The target is a lamin tail domain-containing protein from Mycolicibacterium, and the sequence here may be just one domain of it. The binder is an antibody Fv with a heavy and a light chain.

Target: MGAAYLERALINPVGPDPGHEAVVIGNRATTAVSLHGWRLVDRNGRESKLDAELAAGASAVIVLDGSGVQLGNSGGNLLLVDDRGTQVDSVTYSRIDADVVDRYVRFQR

Starting Fv: VH: EVQLQESGPSLVKPSQTLSLTCSVTGDSITDDTWSWIRKFPGNKLEYMGYIFHLDNTDYHPSLKSRISITRDTSKNQHYLQLSSVTTEDTATYYCANGGGQYWGEGTLVTVSA VL: DIVLTQSPATLSVTPGDSVSLSCRASQSVGKKLHWYQQKSHESPRLLIKYASTLESGIPSRFSGSGSGTDFTLSINSVETEDFGMYFCQQYYSLTLTFGGGTKLEIK

Folding the sequences together gives this model.
């Protein structure tokens, strides 16, 4: 169970998806975590590179600009991969989750 | 249960800045988009703009030079400022979440000399 | 701006009638279109989201259909509490816009 985890996502935002979709990554550790060199990977293998610092207990909003990960409207999955290529977290989201307009949806575990 | 309430002056003079507050209870404003909409006499609705993650904003182009939407997450409030008002800005002003599920009661603002 | 044209401007009906309200977009908005009801002295109330999904708590006599540029709100068997204004609203573009509205009134 890694310190950094996939917390929630804005899957069906108000406005066009690029620049308006987002993923929130949390740090459950009592120490800071660097996401430098980490990445998000979607079900189609698209990747978004990360470069954020997370203080203990903090969260970061990762804006998806459309050049990497895209959150599908019919459901999907999302991986958090560290700078060594290790899968740190994996989540799925349903079509029902993707139909929630303009609110963050917590990933089910 | 999420509730929104607009507050601010009901009368503003031309050329002044209109300032309104939206107070949100029952949920945190951090995770949603928060918007301002106005209804003119004659039942025409205008989506003025919204604020979303990382304090990014999108404004209606006709208002862009004189609108500011901001928020204070510690007070769970978001704000509208509209500068250089004229009588054509007389409307009922609503705050709402971006998905349109929750609306304030609306507040009539009259711009009159 | 994406212009939403609603028709008719006014629709006069008797309770029990079934009606359809039209919203046409000046360019495709996909399914990113909401329908709202607004009664006198009330705030707008979301009825249909994402073109066809009924909002929680909204009676099943309301339904929405369409995609792209042509959208319809249907009310099967209008009830007395349904009279008022109906607006469509697109959120496809960064400049969100409303239609001009349809007034549903008692005949």
């Amino acid at each position: 169970m890694g310190a950094a985890y996939l917390e929630r996502a804005l899957i069906n935002p108000v406005g066009p998806d690029p620049g308006h979709e987002a993923v929130v990554i949390g740090n459950r550790a009592t120490t800071a975590v660097s996401l430098h060199g980490w990445r998000l990977v979607d079900r189609n293998g698209r990747e978004s590179k990360l470069d954020a610092e997370l203080a203990a207990g903090a969260s970061a909003v990762i804006v998806l600009d459309g050049s990497g990960v895209q959150l599908g409207n019919s459901g999907g999955n999302l991986l958090l991969v560290d700078d060594r290529g290790t899968q740190v977290d994996s989540v799925t989201y349903s079509r029902i989750d993707a139909d929630v307009v303009d609110r963050y949806v917590r990933f089910q575990r | 249960e999420v509730q929104l309430q607009e507050s601010g002056p009901s009368l503003v003079k031309p050329s002044q800045t209109l300032s309104l507050t939206c107070s949100v209870t029952g949920d945190s404003i951090t995770d949603d988009t928060w918007s301002w909409i106005r209804k003119f006499p004659g039942n025409k609705l205008e989506y003025m703009g919204y604020i979303f993650h990382l304090d990014n904003t999108d404004y209606h182009p006709s208002l862009k030079s004189r609108i500011s939407i901001t928020r204070d997450t510690s007070k769970n409030q978001h704000y509208l400022q509209l500068s250089s008002v004229t009588t054509e800005d007389t409307a009922t002003y609503y705050c709402a979440n971006g998905g349109g599920q929750y609306w304030g009661e609306g507040t009539l603002v009259t711009v009159s000399a | 701006d994406i212009v939403l044209t609603q028709s008719p401007a006014t629709l006069s009906v008797t309770p029990g009638d079934s009606v359809s309200l039209s919203c046409r977009a000046s360019q495709s908005v996909g399914k990113k279109l909401h329908w709202y009801q607004q009664k006198s002295h009330e705030s707008p109330r979301l009825l249909i989201k994402y073109a066809s999904t009924l909002e929680s708590g909204i009676p099943s006599r309301f339904s929405g259909s369409g995609s792209g540029t042509d959208f319809t709100l249907s009310i099967n068997s209008v009830e007395t509490e349904d009279f008022g204004m109906y607006f469509c609203q697109q959120y496809y573009s960064l400049t969100l816009t409303f239609g001009g509205g349809t007034k549903l009134e008692i005949k």

The site consists mostly of loops: target Asn12 to Glu21, and the stretch from Ala98 to Tyr104, which begins in a helix. Strand residues including Arg8, Val61 and Val63 complete it. Numbering is sequential along each chain rather than following an antibody scheme. Binder residues are labelled heavy or light.

All structures here are models, and every effect on binding is predicted from them rather than measured.

## Variant 1: heavy 54

Following heavy Leu54 to Ile, the complex shows greatly impaired predicted binding. The leucine, in CDR-H2, only grazes target Val63, and the variant has no reliable pose. Branching next to the backbone may suit this loop poorly, but the contacts don't explain so large a loss.

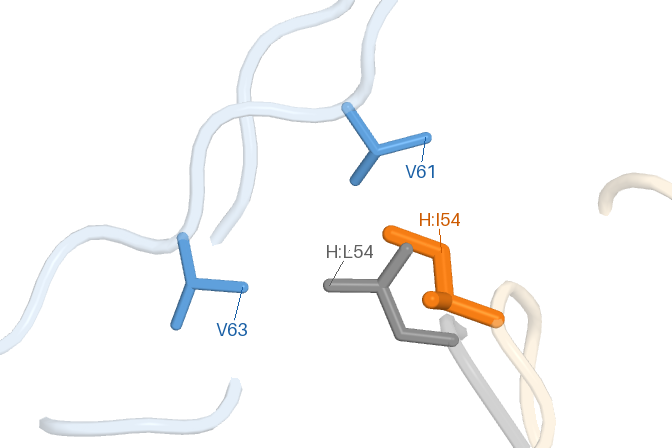
Heavy Leu54 to Ile overlaid on the earlier pose, with the old side chain gray, the new one orange and target Val61 and Val63 blue. Dashes in these pictures mark polar contacts in a single prediction; the discussion ignores those that don't recur across predictions.

## Variant 2: heavy 33 and 98

Once heavy Thr33 to Val and heavy Gly98 to His are introduced, the Fv is predicted to be a much weaker binder. Thr33 in CDR-H1 hydrogen-bonds to and packs against target Asp102, while Gly98 in CDR-H3 sits at the edge of target Val14 and Asp102. The pair removes a hydroxyl and adds bulk nearby, and no dependable pose emerges.

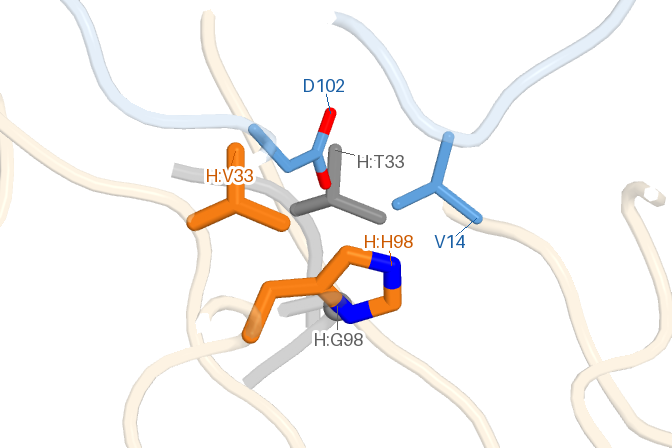
Heavy Thr33 to Val and Gly98 to His, with target Val14 and Asp102.

## Variant 3: heavy 33

Relative to the working design, heavy Thr33 to Val alone strongly disfavors complex formation in the model. The pose is again uncertain. Valine has nearly threonine's shape but cannot hydrogen-bond to target Asp102, so the hydroxyl probably matters. This mutation could account for the previous loss without any help from the histidine.

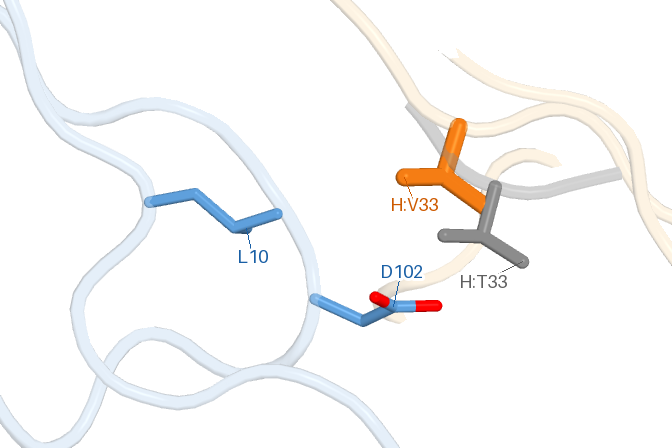
Heavy Thr33 to Val, with target Leu10 and Asp102.

## Variant 4: heavy 99 and light 91

When introduced together, heavy Gly99 to Leu and light Tyr91 to Leu impair predicted binding. Gly99 in CDR-H3 lies just within reach of target Val14, Val101 and Asp102. Tyr91 in CDR-L3 packs on both valines and forms a backbone-to-backbone hydrogen bond with target Gly15. Crowding is plausible, but the variant cannot be placed confidently and either mutation could be responsible.

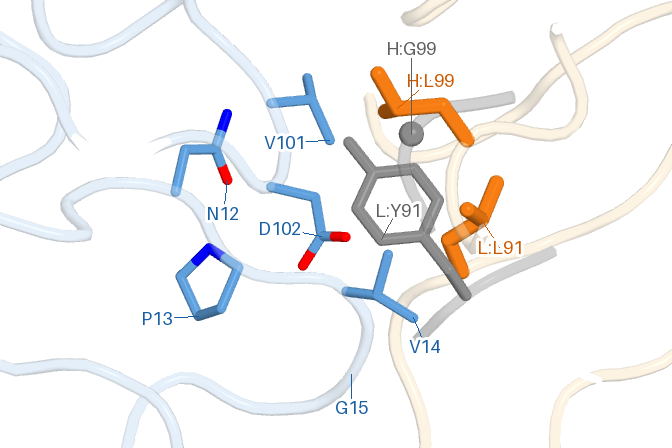
Heavy Gly99 to Leu and light Tyr91 to Leu, with target Val14, Gly15, Val101 and Asp102.

## Variant 5: light 92

Predicted binding after light Tyr92 to Gln is reduced. This CDR-L3 tyrosine merely brushes target Gly15 and Pro16, and the glutamine variant has no clear pose. Such faint contacts leave the loss unexplained.

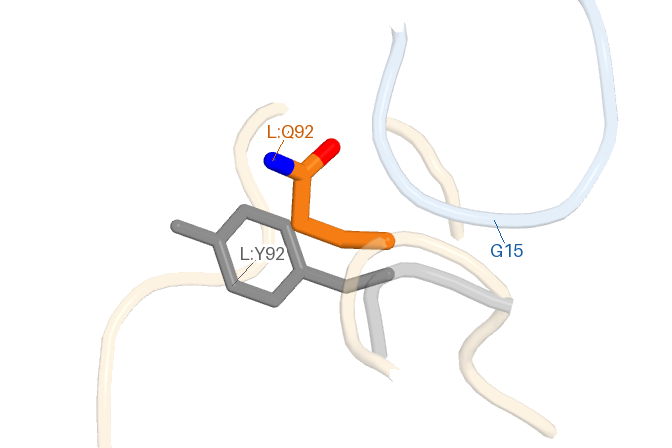
Light Tyr92 to Gln, with target Gly15.

## Variant 6: light 91 and 92

Versus the working design, light Tyr91 to Ser with light Tyr92 to Gln is predicted to bind far worse. No trustworthy pose is found. The drop exceeds that of the glutamine alone, suggesting that serine adds a cost here, perhaps because it is too short to pack on target Val14.

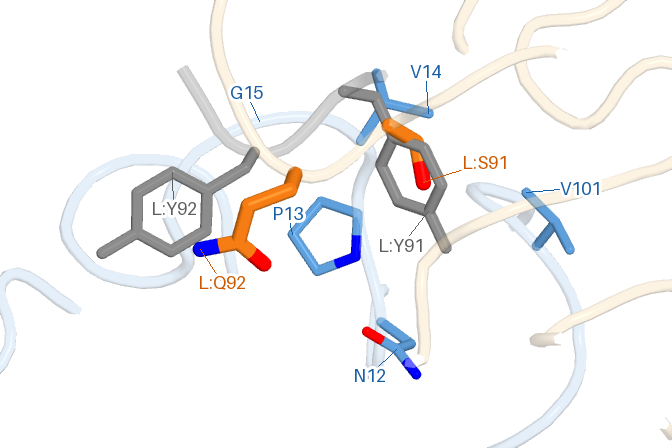
Light Tyr91 to Ser and Tyr92 to Gln, with target Val14, Gly15 and Val101.

## Variant 7: heavy 32 and light 94

Following heavy Asp32 to Glu and light Leu94 to Arg, the complex shows improved predicted binding. In CDR-H1, Asp32 sits close to the like charge of target Asp102, whereas the longer glutamate forms a salt bridge with target Arg103. In CDR-L3, arginine packs on target Pro16 as leucine did. Trading repulsion for attraction is the likelier explanation, though neither mutation is tested alone. Both enter the working design.

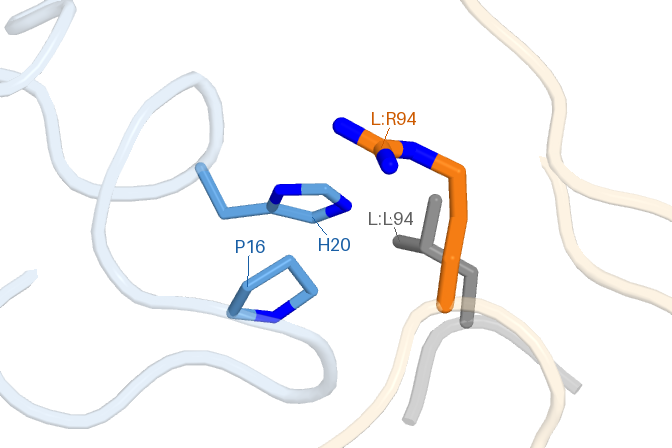
Light Leu94 to Arg, with target Pro16 and His20.

## Variant 8: light 93

Once light Ser93 to Asp is introduced, the Fv becomes a tighter binder in the model. Either residue at this CDR-L3 position hardly touches target Gly15 and Pro16, so the effect seems indirect. Heavy Asp31, Glu32 and Thr33 gain packing on target Val61, Tyr104 and Asp102, respectively. Meanwhile, light Tyr50 loses packing on target Asp99, and light Tyr91 loses contact with target Asn12 and Pro13. The aspartate is kept.

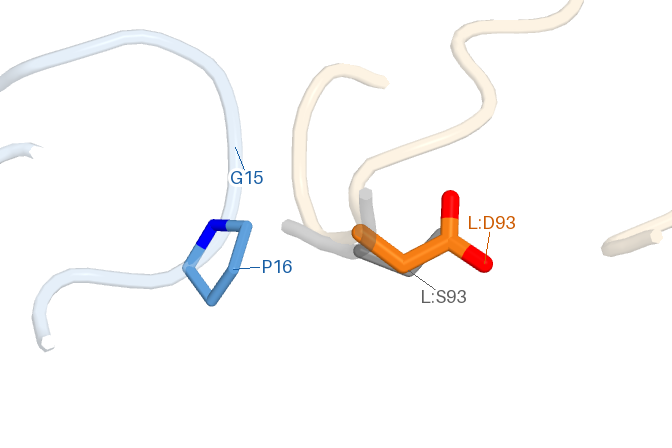
Light Ser93 to Asp, with target Gly15 and Pro16.

## Variant 9: heavy 98 and light 49

Relative to the working design, heavy Gly98 to Leu with light Lys49 to Leu is predicted to strongly disfavor complex formation. Gly98 borders target Val14 and Asp102, and the framework residue Lys49 packs on target Val101. There may be little room for a side chain at heavy 98, but the pose is unresolved and losing the lysine could matter as much.

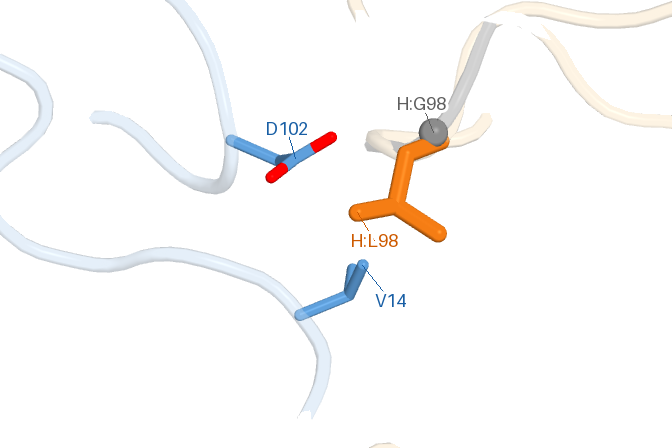
Heavy Gly98 to Leu overlaid on the earlier pose, with target Val14 and Asp102.

## Variant 10: heavy 34 and 58

When introduced together, heavy Trp34 to Gln and heavy Asp58 to Thr severely impair predicted binding. Trp34 in CDR-H1 scarcely reaches target Arg103, while Asp58 in CDR-H2 hydrogen-bonds to target His20. The variant has no convincing pose. Threonine may fail to keep that bond, or removing the large tryptophan may unsettle CDR-H1.

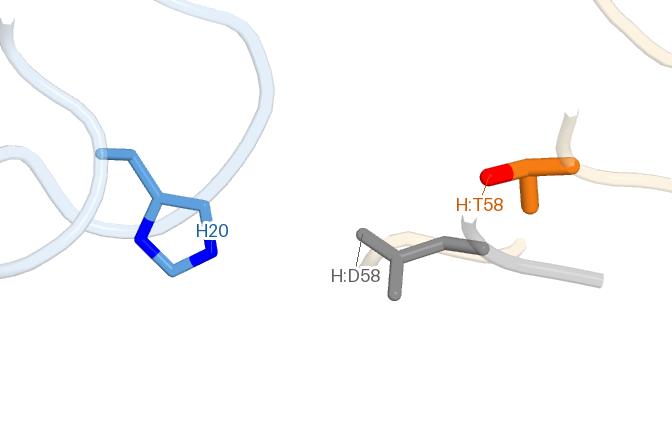
Heavy Asp58 to Thr, with target His20.

## Variant 11: light 92

Predicted binding after light Tyr92 to Ser is essentially unchanged. Serine skims target Gly15 and Pro16 just as tyrosine does, so the ring seems dispensable in this background. That makes the earlier glutamine result hard to blame on the missing ring alone. The working design retains tyrosine.

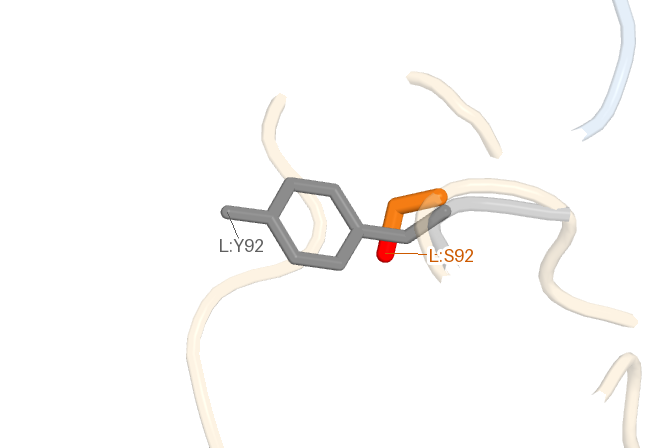
Light Tyr92 to Ser, with no target residue close enough to draw.

## Variant 12: heavy 33

Versus the working design, heavy Thr33 to Arg is predicted to bind far worse. Arginine replaces threonine's hydrogen bond to target Asp102 with a salt bridge, and both packs on target Val14 and hydrogen-bonds to its backbone. Heavy Glu32 gains a salt bridge to target Arg103, and light Lys32 a bond to the target Pro13 backbone.

However, heavy Asp31, Glu32 and Tyr50 lose packing on target Val61, Tyr104 and Val14, respectively. The long side chain may buy its contacts by displacing its neighbors. Taken with the valine result, this suggests the position needs something both small and polar.

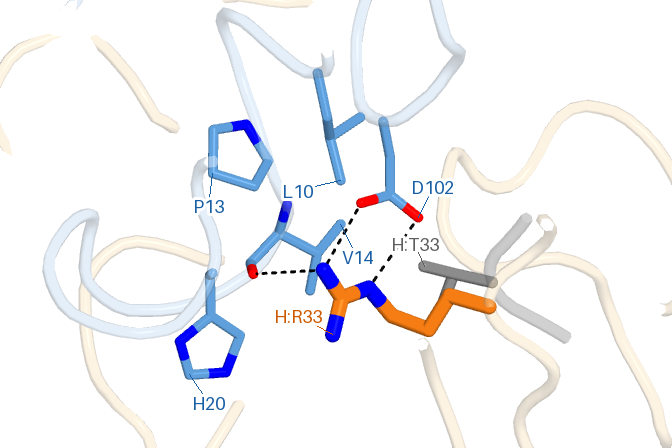
Heavy Thr33 to Arg, with target Pro13, Val14, His20 and Asp102.

## Variant 13: light 91

Following light Tyr91 to Asn, the complex shows improved predicted binding. Asparagine gives up packing on target Val101 but keeps the Val14 packing and the backbone bond to Gly15. Light Lys49 gains a hydrogen bond to the target Asp99 backbone, light Tyr50 trades a bond to target Asn73 for one to Asn12, and heavy Tyr102 packs on target Arg103. A compact amide may let the neighbors settle while still reaching Val14. It is carried forward.

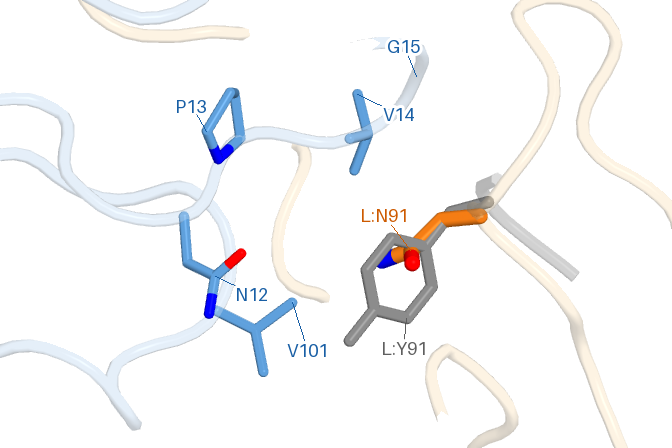
Light Tyr91 to Asn, with target Asn12, Val14, Gly15 and Val101.

## Variant 14: heavy 102

Once heavy Tyr102 to Glu is introduced, the Fv is predicted to be a weaker binder. This CDR-H3 residue swaps packing on target Arg103 for a salt bridge, but heavy Asp27 loses its own bridge to that arginine. The two acids apparently compete for one partner, so the ring's packing is lost with little in return.

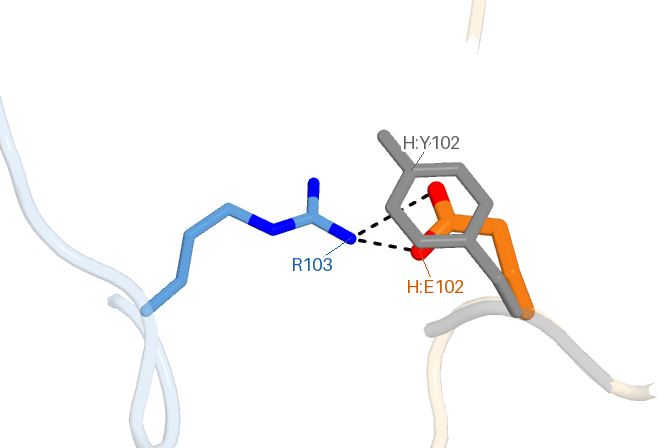
Heavy Tyr102 to Glu, with target Arg103.

## Variant 15: heavy 52

Relative to the working design, heavy Phe52 to Ser strongly disfavors complex formation in the model. The CDR-H2 phenylalanine packs against target His20, and the serine variant has no well-defined pose. A small hydroxyl side chain probably cannot replace the broad surface that the ring offers the histidine.

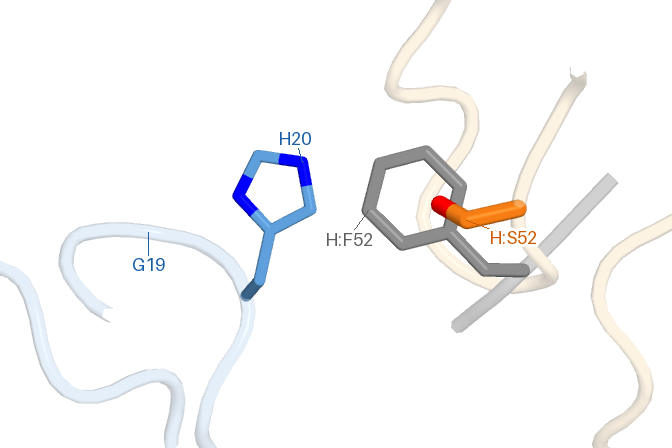
Heavy Phe52 to Ser, with target Gly19 and His20.

## Variant 16: heavy 54 and light 50

When introduced together, heavy Leu54 to Lys and light Tyr50 to Phe improve predicted binding. Where leucine only grazes target Val63, lysine packs on Val61 and Val63 and hydrogen-bonds to the Val61 backbone. Its long carbon chain and polar tip plausibly suit this strand.

In CDR-L2, phenylalanine loses tyrosine's hydrogen bonds to target Asn12 but still packs on Asn12, Asp99 and Val101, and adds Val100. Heavy Tyr102 no longer packs on target Arg103. The credit cannot be divided, and both mutations join the working design.

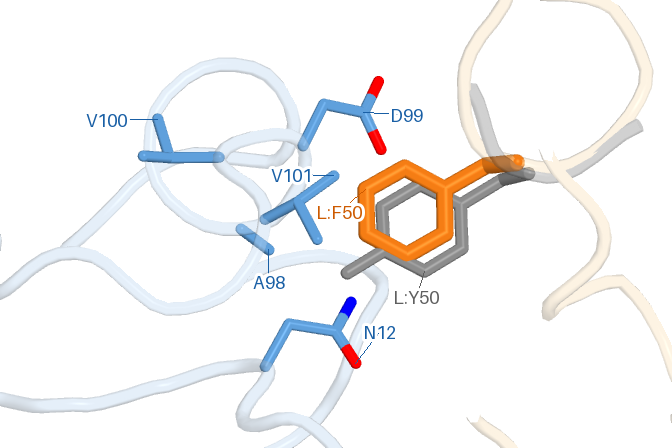
Light Tyr50 to Phe, with target Asn12, Asp99, Val100 and Val101.

## Variant 17: heavy 101 and light 92

Predicted binding after heavy Gln101 to Met and light Tyr92 to Phe is reduced. Gln101 in CDR-H3 hydrogen-bonds to the backbone of target Val101, while methionine, lacking the amide, makes no stable contact. Light 92 remains peripheral to target Gly15 and Pro16. The lost bond is the likelier cause, though it is not isolated.

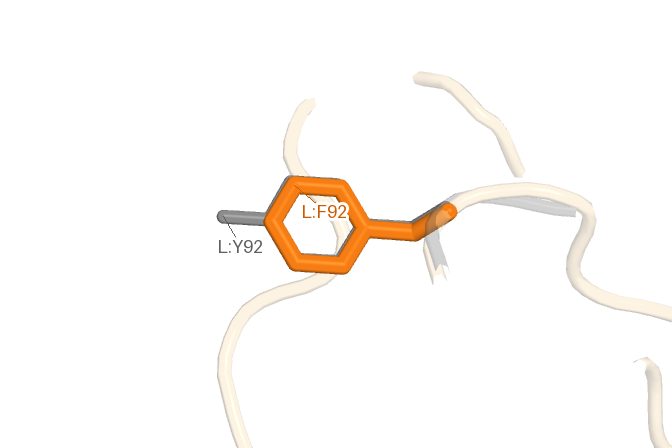
Light Tyr92 to Phe, with no target residue close enough to draw.

## Variant 18: light 91 and 96

Versus the working design, light Asn91 to Asp with light Leu96 to Tyr is predicted to bind far worse. Both original CDR-L3 residues pack on target Val14, and Asn91 also makes the backbone bond to Gly15. The variant cannot be docked with confidence. A charge beside the valine, a bulkier ring against it, or both could be the trouble.

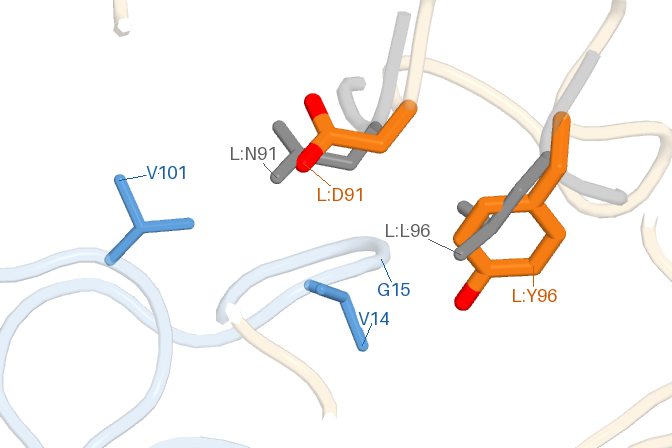
Light Asn91 to Asp and Leu96 to Tyr overlaid on the earlier pose, with target Val14, Gly15 and Val101.

## The resulting design

The best design overall is variant 16, which has a confidently modelled interface and is predicted to bind far better than the start. It carries heavy Asp32 to Glu and Leu54 to Lys, plus light Tyr50 to Phe, Tyr91 to Asn, Ser93 to Asp and Leu94 to Arg.

Final Fv: VH: EVQLQESGPSLVKPSQTLSLTCSVTGDSITDETWSWIRKFPGNKLEYMGYIFHKDNTDYHPSLKSRISITRDTSKNQHYLQLSSVTTEDTATYYCANGGGQYWGEGTLVTVSA VL: DIVLTQSPATLSVTPGDSVSLSCRASQSVGKKLHWYQQKSHESPRLLIKFASTLESGIPSRFSGSGSGTDFTLSINSVETEDFGMYFCQQNYDRTLTFGGGTKLEIK

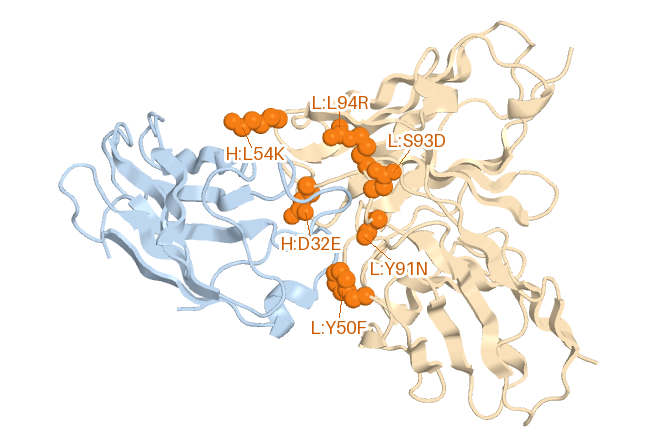
The whole final complex, with the target pale blue, the binder pale orange and the side chains that differ from the start as orange spheres.

## What this target wants

On the heavy chain, the predictions favor a small hydroxyl side chain at 33 for target Asp102 and an aromatic ring at 52 for target His20. These have the clearest support from single mutations. Heavy Asp27 and Asp31 pair with target Arg103 and Arg8, and His53 and Asp58 add hydrogen bonds at target His20. Paired mutations point to glutamate at 32, which ends up against target Arg103 and Tyr104, lysine at 54 along target Val61 and Val63, and glutamine at 101 for the target Val101 backbone.

On the light chain, they favor a compact, neutral amide at 91, which shares target Val14 with light Leu96, and aspartate at 93, apparently for indirect reasons. Light Lys32 pairs with target Asp17, Lys49 and Phe50 cover target Asp99 to Val101, and Arg94 rests on target Pro16.

The predictions argue against valine or arginine at heavy 33, serine at heavy 52, isoleucine at heavy 54, glutamine at light 92, and an acid at heavy 102 competing for target Arg103. Replacing heavy Gly98 or Gly99 with something bulky also looks risky, though that is only tried alongside other mutations. Here, a new salt bridge is no predicted gain when it comes at the expense of neighboring contacts.